Q: How does a binder grip a surface where greasy side chains lie among charged ones? Covering hydrophobic groups is usually favorable, but taking water away from a charge has a cost. The target here is a transposase IS200-like domain-containing protein from the DPANN group, and the binder is a 117-residue nanobody.

Target: METKYKHYRNSVGNGLRNVQITTKCRYRMMRKERIATYCKVSIEEACKKHKIEIVILKVLPEHSHLMVDIPRTMSDSKLMQILKGLSAFILFRLCPNLRKRYPKGHFWSDGYFCEGVGVNDFEKVYNYIEKQEEHHGLA

Starting binder: QWQLVESGGGLVQAGGSLRLSCTASGFTVSIYFMGWYRQTAGNEREWVAFILRRGRTNYADSVKGRFTISRDNAKNTVYLQMNSLKPEDTAVYYCAARESSVTGFSWGQGTPVTVSS

Predicted complex (target, then binder):
């Protein structure tokens, strides 16, 4: 935990992060367009509350992939608390029926991917995320 | 509801400069992700530059060092200063804005830029 704070401070000197979070047990809950929309809104609202700017966000059936720009003083650990914890809290308020599937309130799995994005890698990472197709069924 | 209007395109010789403007109505520039894309005939639109709410700017590799994006919140306007223009920069340039999370981009009508050799 303390090691992550030091790595963040010593990384590329900017706030860009390449992030992936996955649904609990990799359930494909976000293949449904309605659920994917609520997830996007929930992630956006969580980020707004903490001055995290979303560069690009894709929601796939079992995970979300995004690049964000975070405040200089924010740790990766705090970012992930917001992206997973606060977004799930907001999601269950917007879509209470999901609580039936997640009685303990854990929509996202414990694991995550979070990596700093260097200046020279920005375009490659951005284009990779942009090309991911969000295939959602209406049923 | 939102309207984006580009201006500043035209014909310029290689090595020259142009400044594109994008004026927005129905929102403030400082609240939204805004950027510029360009498109040549027969190709997909490609991003060129964008500016975030807190002022971070990012550029496609092909324009780094030559193009600068900026904004003027008092005029509700975002600019793309294009210097050292090359024939390869010839395209229709579109202003784009995005409400984060759930909507696609709102697009302007486009402003043509032609760079002659």
């Amino acid at each position: 935990m303390e090691t992550k704070y030091k790595h963040y401070r010593n990384s590329v000197g900017n706030g860009l992060r390449n992030v992936q979070i996955t649904t609990k047990c990799r359930y494909r809950m976000m293949r449904k367009e309605r659920i994917a929309t609520y997830c996007k809104v929930s992630i956006e609202e969580a980020c707004k509350k903490h001055k995290i700017e979303i560069v690009i966000l894709k929601v796939l059936p079992e995970h979300s992939h995004l690049m964000v720009d975070i405040p200089r003083t924010m740790s990766d650990s705090k970012l992930m608390q917001i992206l997973k914890g606060l977004s799930a809290f907001i999601l269950f308020r917007l879509c209470p029926n999901l609580r039936k599937r997640y009685p303990k309130g854990h929509f996202w799995s414990d694991g995550y991917f979070c990596e700093g994005v260097g200046v020279n890698d920005f375009e490659k990472v951005y284009n990779y995320i942009e090309k991911q197709e969000e295939h959602h069924g209406l049923a | 509801q939102w309207q984006l209007v580009e201006s500043g395109g035209g014909l310029v010789q290689a090595g020259g400069s142009l400044r594109l403007s994008c004026t927005a109505s129905g929102f403030t520039v400082s609240i939204y992700f805004m950027g510029w894309y360009r498109q040549t005939a027969g190709n997909e639109r490609e991003w060129v530059a964008f500016i975030l709410r807190r002022g971070r700017t990012n550029y496609a590799d092909s324009v780094k060092g030559r193009f600068t994006i900026s904004r003027d919140n008092a005029k509700n306007t975002v600019y793309l200063q294009m210097n050292s223009l090359k024939p390869e920069d010839t395209a229709v340039y579109y202003c784009a804005a995005r409400e984060s999370s759930v909507t696609g981009f709102s697009w302007g009508q486009g402003t043509p830029v032609t760079v002659s050799s």

A: The site combines strands bearing the target's Leu16, Glu53, Val55 and Asp69 with helices bearing its Lys40, Val41, Glu44, Phe122 and Tyr126. The structures and binding changes discussed here are all computed predictions, not laboratory measurements. Each variant is built on the running best and compared with it, and numbering is sequential along each chain rather than by an antibody scheme.

Q: The binder's Leu52, in CDR2, rests against the target's Glu53, Val55 and Asp69. Good or bad for binding: Leu52Phe?

A: Bad, by a large predicted margin. The variant has no reliable placement on the target, so its contacts can't be read. The ring may be too bulky for the space leucine fills.

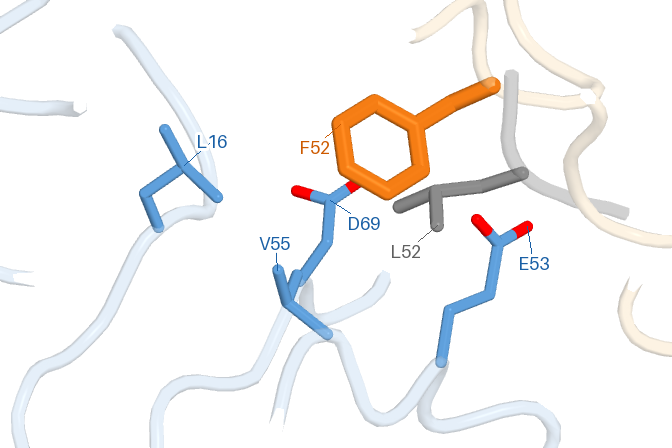
Leu52Phe, with the old side chain in gray, the new one in orange, and target residues Leu16, Glu53, Val55 and Asp69 in blue. Dashes in these pictures mark polar contacts in a single prediction; a bond that most other predictions lack is treated as absent in the text.

Q: In CDR3, Val102 touches the target's Lys40 and Val41. Suppose Val102Ile were introduced. What would happen to binding?

A: It would likely improve greatly, and this becomes the running best. Isoleucine meets the same two residues, and its extra carbon probably fills the space better. Elsewhere some contacts go and others appear, including a salt bridge from binder Arg53 to target Glu53 and a hydrogen bond from binder Arg98 to the backbone of target Ile54.

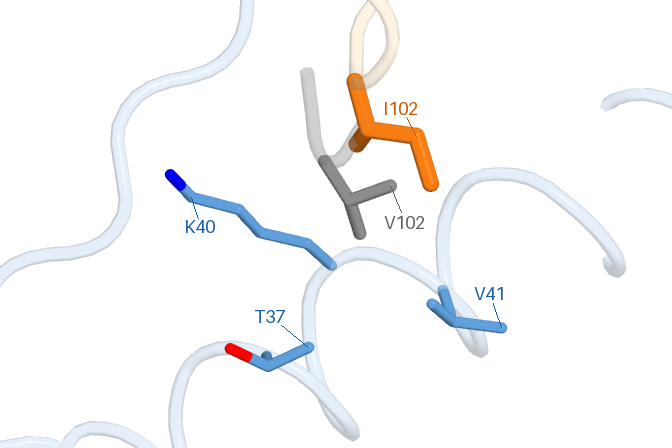
Val102Ile beside target residues Thr37, Lys40 and Val41.

Q: Arg56, in CDR2, lies against the target's Leu16 and forms a salt bridge with its Asp69. How's binding affected by Arg56Leu?

A: Very negatively, in the prediction, so arginine stays. Leucine touches the target's Asn14 and Leu16 but cannot pair with Asp69, and the binder's Trp47 loses its contacts with target Tyr126 and Asn127. In this setting, the new packing apparently doesn't repay those losses.

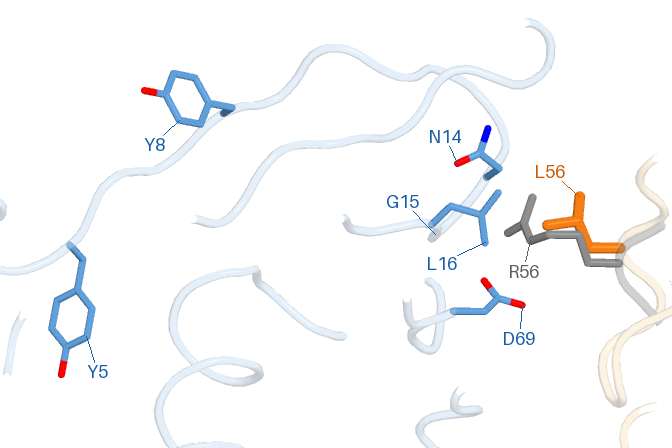
Arg56Leu with target residues including Asn14, Leu16 and Asp69.

Q: Arg53, also in CDR2, holds the target's Glu53 through packing, a backbone hydrogen bond and a salt bridge. Is Arg53His good or bad for binding?

A: Bad, as modelled. Histidine keeps the packing and backbone bond but loses the salt bridge, and binder Arg54 drops its bond to the backbone of target Asp69. A short, mostly neutral ring is probably a poorer partner for glutamate.

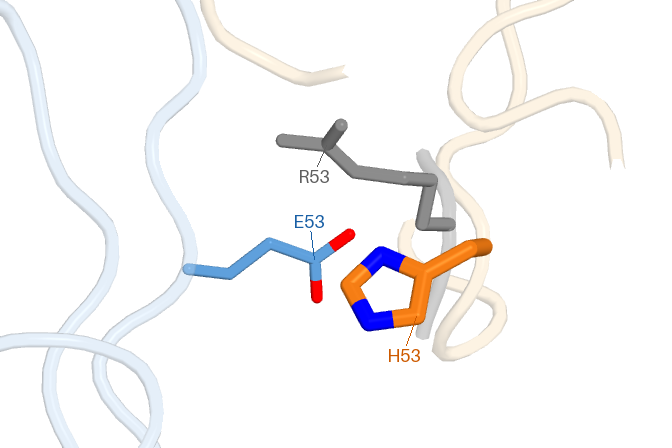
Arg53His beside target Glu53, with the old binder laid onto the new pose.

Q: Back to the binder's Leu52, which sits on the target's Glu53, Val55 and Asp69. What would happen with Leu52Asn?

A: Binding would probably weaken sharply, and no dependable bound arrangement emerges. Asparagine is near leucine in size but polar. Taken with the phenylalanine result, this suggests the position needs both hydrophobicity and a moderate size.

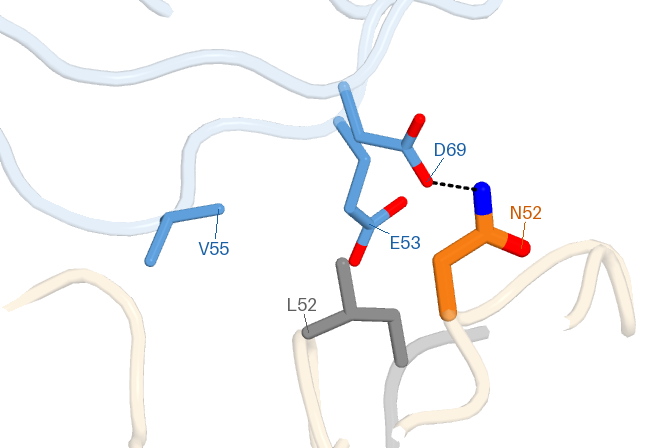
Leu52Asn among target residues Glu53, Val55 and Asp69.

Q: Asn58, in CDR2, leans on the target's Phe122. How's binding affected by Asn58His?

A: It is predicted to suffer badly. The complex is too uncertain to show why, though a rigid, polar ring may fit awkwardly beside that phenylalanine.

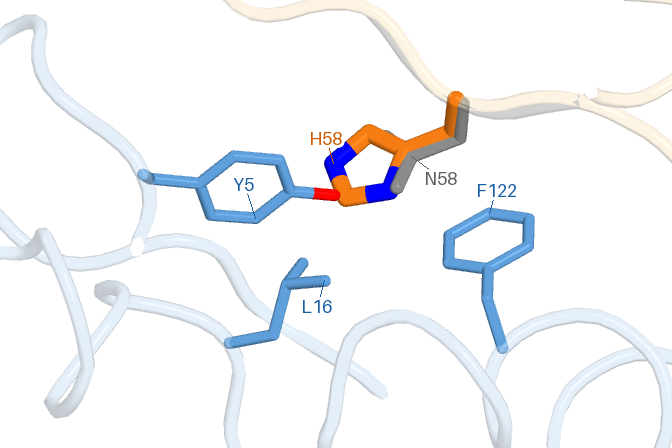
Asn58His near target residues Tyr5, Leu16 and Phe122.

Q: The binder's Arg54, in CDR2, forms a salt bridge with target Asp69 and hydrogen bonds to the target backbone at Lys51 and Asp69. Good or bad: Arg54Trp?

A: Very bad, by the prediction, with no trustworthy pose. Arginine offers a positive charge and several hydrogen bond donors on a flexible stem. Tryptophan, neutral and bulky with a single side-chain donor, presumably cannot sustain that network.

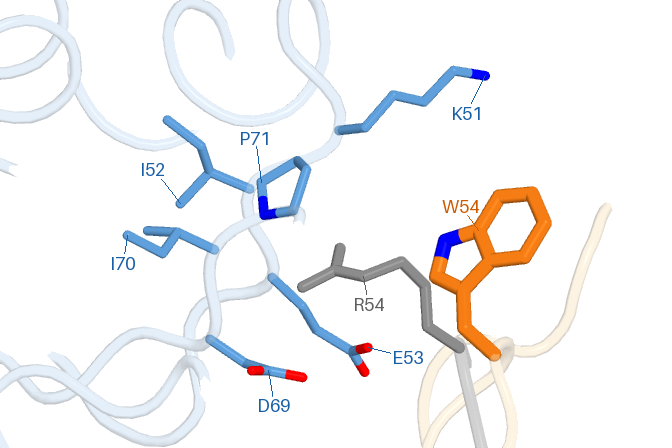
Arg54Trp with target residues including Lys51, Glu53, Asp69 and Pro71.

Q: Ile102 in CDR3 covers the target's Lys40 and Val41. Suppose the binder took Ile102Ser. What would follow?

A: Binding would likely fall steeply, and the binder's placement becomes uncertain. Serine is small and polar, with little to offer a valine or the carbon stem of a lysine. The order of isoleucine, then valine, then serine suggests that hydrophobic surface matters here.

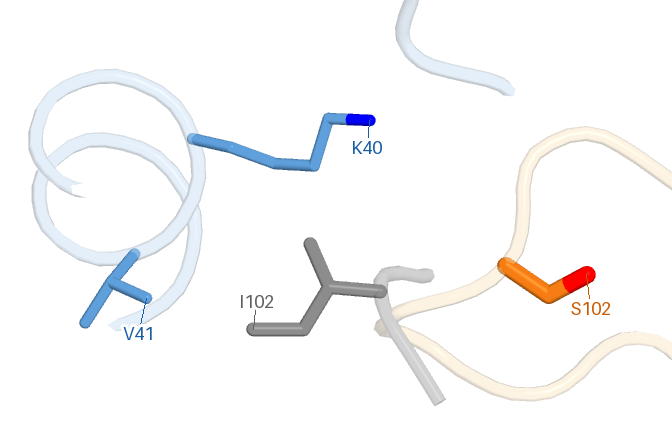
Ile102Ser facing target residues Lys40 and Val41.

Q: Arg98, in CDR3, hydrogen bonds to the target backbone at Ile54 and Val55. How does Arg98Lys affect binding?

A: The computed effect is strongly negative. Lysine only grazes target Val55, and binder Ser100 stops packing against target Glu44. Since the charge is unchanged, arginine's reach and its fan of donors are probably what count.

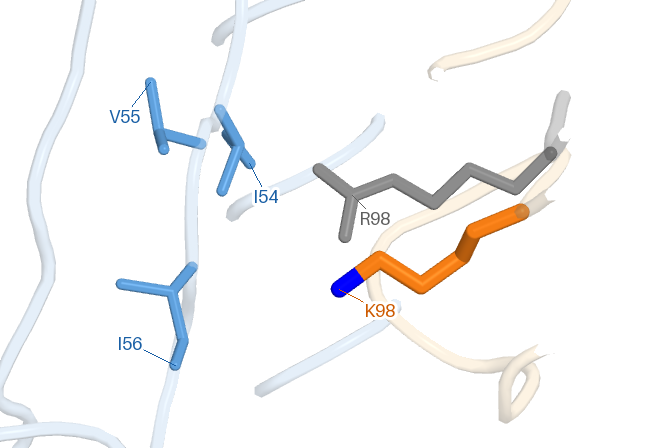
Arg98Lys alongside target residues Ile54, Val55 and Ile56.

Q: Phe50, in CDR2, nestles against the target's Phe122 and Tyr126. Good or bad for binding: Phe50Val?

A: Bad, with a large predicted loss and no credible docked structure. Valine is hydrophobic too, but likely too short to span the two target rings.

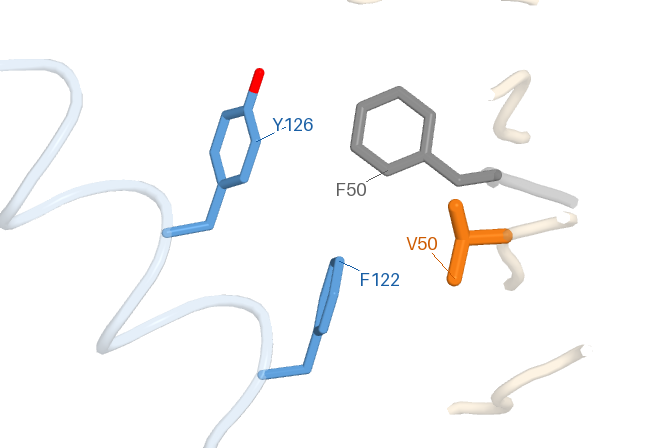
Phe50Val opposite target residues Phe122 and Tyr126.

Q: The binder still has Asn58 against the target's Phe122. Suppose Asn58Leu were introduced. What would binding do?

A: It would likely improve, and the edit joins Val102Ile in the running best. Leucine keeps the contact with target Phe122 and also reaches target Val55. A nonpolar side chain plausibly suits these greasy neighbors better than asparagine or histidine does.

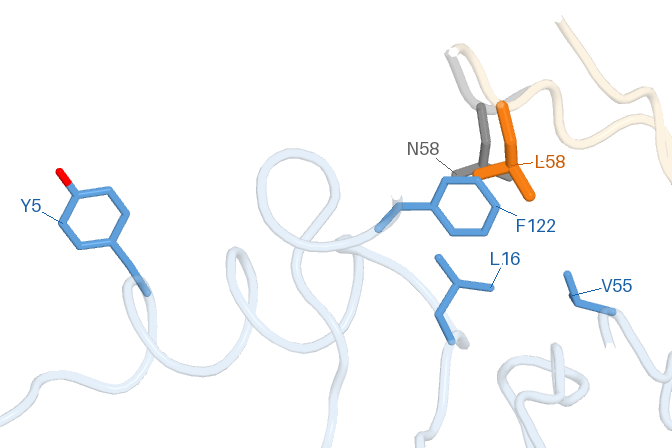
Asn58Leu amid target residues Tyr5, Leu16, Val55 and Phe122.

Q: Ser101, in CDR3, hydrogen bonds to the target's Glu44 through both backbone and side chain. How's binding affected by Ser101Arg?

A: Negatively, and the predicted drop is large. Arginine keeps the backbone bond and lies along the target's Glu44, Ile56 and Leu57, but the hydroxyl's bond is gone and no salt bridge replaces it. A small, well-placed donor seems worth more here than a nearby opposite charge.

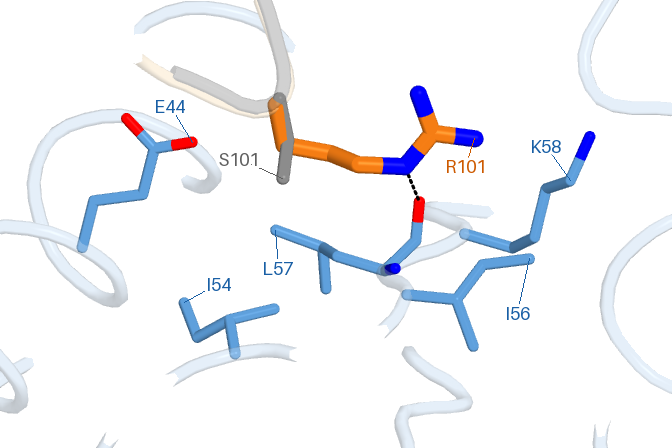
Ser101Arg with target residues including Glu44, Ile56 and Leu57.

Q: The binder's Leu58 now touches the target's Val55 and Phe122. Is Leu58Ala good or bad?

A: Very bad, as computed. Alanine still meets target Phe122 but no longer reaches Val55, and binder Arg98 loses its bond to the backbone of target Ile54. Being nonpolar is apparently not enough without the length to fill the space.

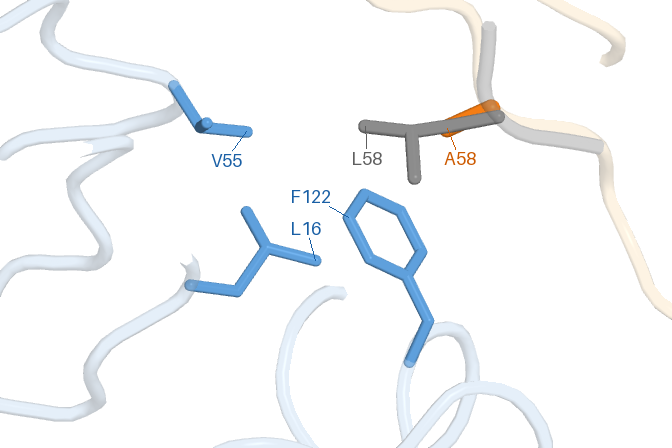
Leu58Ala beside target residues Leu16, Val55 and Phe122.

Q: The binder's Arg56 still contacts target Leu16 and pairs with target Asp69. What would happen with Arg56Asn?

A: Probably little change at all, and the running best stays. Asparagine trades the salt bridge for a hydrogen bond to Asp69, while the binder's Leu52 and Leu58 gain contacts with target Val55 and Leu16, respectively. The charge appears dispensable in this design, perhaps because that packing compensates.

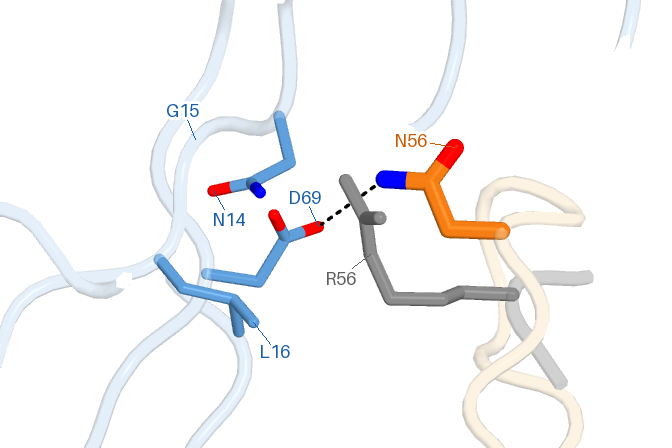
Arg56Asn near target residues Asn14, Gly15, Leu16 and Asp69.

Q: The binder's Arg53 has its salt bridge, backbone bond and packing with target Glu53. How's binding affected by Arg53Lys?

A: It isn't, really, as far as the prediction goes, so arginine is retained. Lysine keeps the backbone bond and packing. No salt bridge is modelled, but a flexible positive side chain near the glutamate may be sufficient.

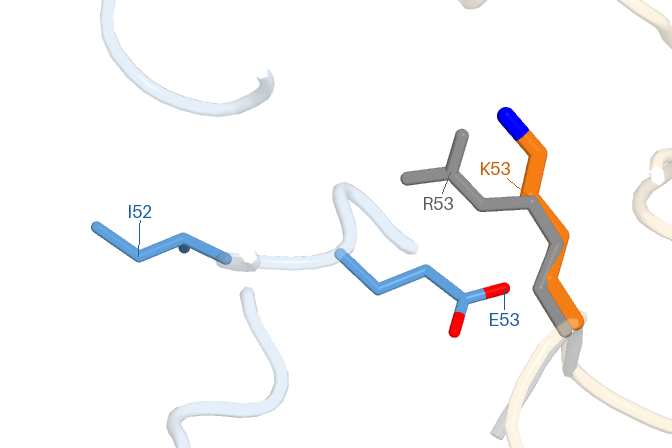
Arg53Lys next to target residues Ile52 and Glu53.

Q: The binder's Arg98 bonds to the target backbone at Ile54 and Val55, both hydrophobic residues. Good or bad for binding: Arg98Ile?

A: Bad, with a severe expected loss and no convincing pose. Isoleucine's side chain cannot donate hydrogen bonds. As with lysine, the result suggests that this position depends on engaging the strand's backbone.

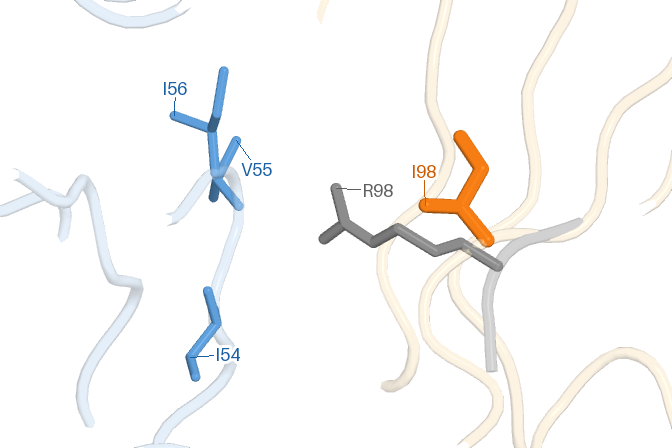
Arg98Ile by target residues Ile54, Val55 and Ile56.

Q: Suppose the binder's Arg53, still paired with target Glu53, were changed by Arg53Tyr. What would happen to binding?

A: It would probably weaken a great deal. Tyrosine keeps only the backbone bond. Among other shifts, binder Phe33 leaves target Val55, and binder Ser101 loses its side-chain bond to target Glu44. With histidine also unfavorable and lysine tolerated, the position seems to prefer a flexible cation to a ring.

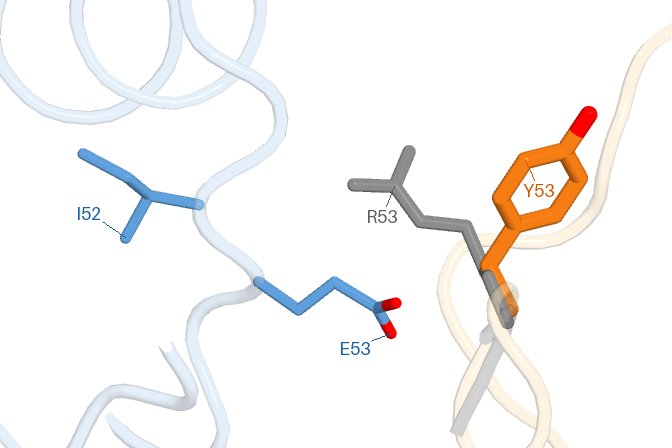
Arg53Tyr next to target residues Ile52 and Glu53.

Q: With Leu58 in the binder, Arg56 lies on the target's Leu16 and bridges to its Asp69. How's binding affected by Arg56Leu here?

A: Positively, in the prediction, making this the running best. Leucine again touches the target's Asn14 and Leu16, but now binder Leu58 also reaches Leu16, binder Leu52 gains target Val55, and binder Trp47 keeps its contacts. The same edit is strongly unfavorable alongside Asn58, and the two backgrounds differ only at that position. The two leucines plausibly form a shared hydrophobic patch that outweighs the lost salt bridge.

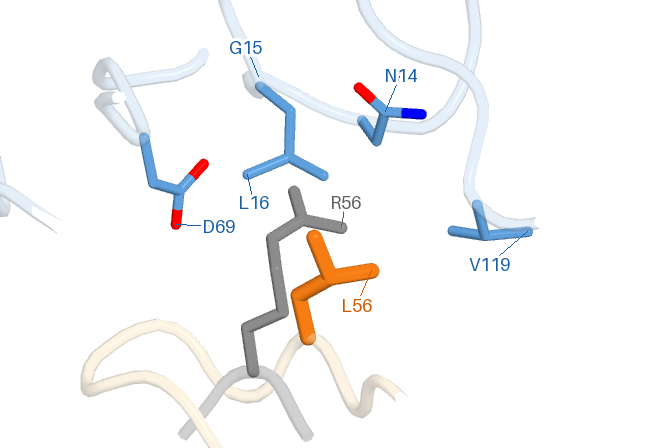
Arg56Leu with target residues including Asn14, Leu16, Asp69 and Val119.

Q: Which design comes out best overall?

A: The one carrying Val102Ile, Asn58Leu and Arg56Leu. It is predicted to bind far better than the start, and its interface is modelled with confidence.

Best design: QWQLVESGGGLVQAGGSLRLSCTASGFTVSIYFMGWYRQTAGNEREWVAFILRRGLTLYADSVKGRFTISRDNAKNTVYLQMNSLKPEDTAVYYCAARESSITGFSWGQGTPVTVSS

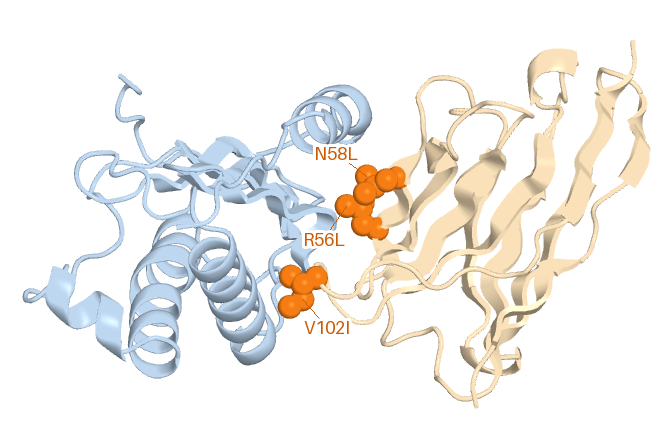
The whole final complex, with the target in pale blue, the binder in pale orange, and side chains that differ from the start as orange spheres.

Q: What does this target want from a binder?

A: The predictions favor well-sized hydrophobic side chains. In CDR2, that means Phe50 against the target's Phe122 and Tyr126, Leu52 over its Val55, and Leu56 and Leu58 together around its Leu16, with Leu56 favored only once Leu58 is present. In CDR3, it means Ile102 against the target's Lys40 and Val41. The binder's framework Trp47 also lies against the target's Phe122 and Tyr126, though no variant tests it.

They also favor specific polar partners: binder Arg54 for target Asp69 and the nearby backbone, binder Arg98 for the target backbone at Ile54 and Val55, and binder Ser101 for target Glu44. Binder position 53 accepts arginine or lysine opposite target Glu53.

In the binder, the predictions argue against rings at 52, 53, 54 and 58, smaller side chains at 50, 58 and 102, a polar residue at 52, and a long one at 101. They also disfavor replacing Arg98, even with a lysine of the same charge.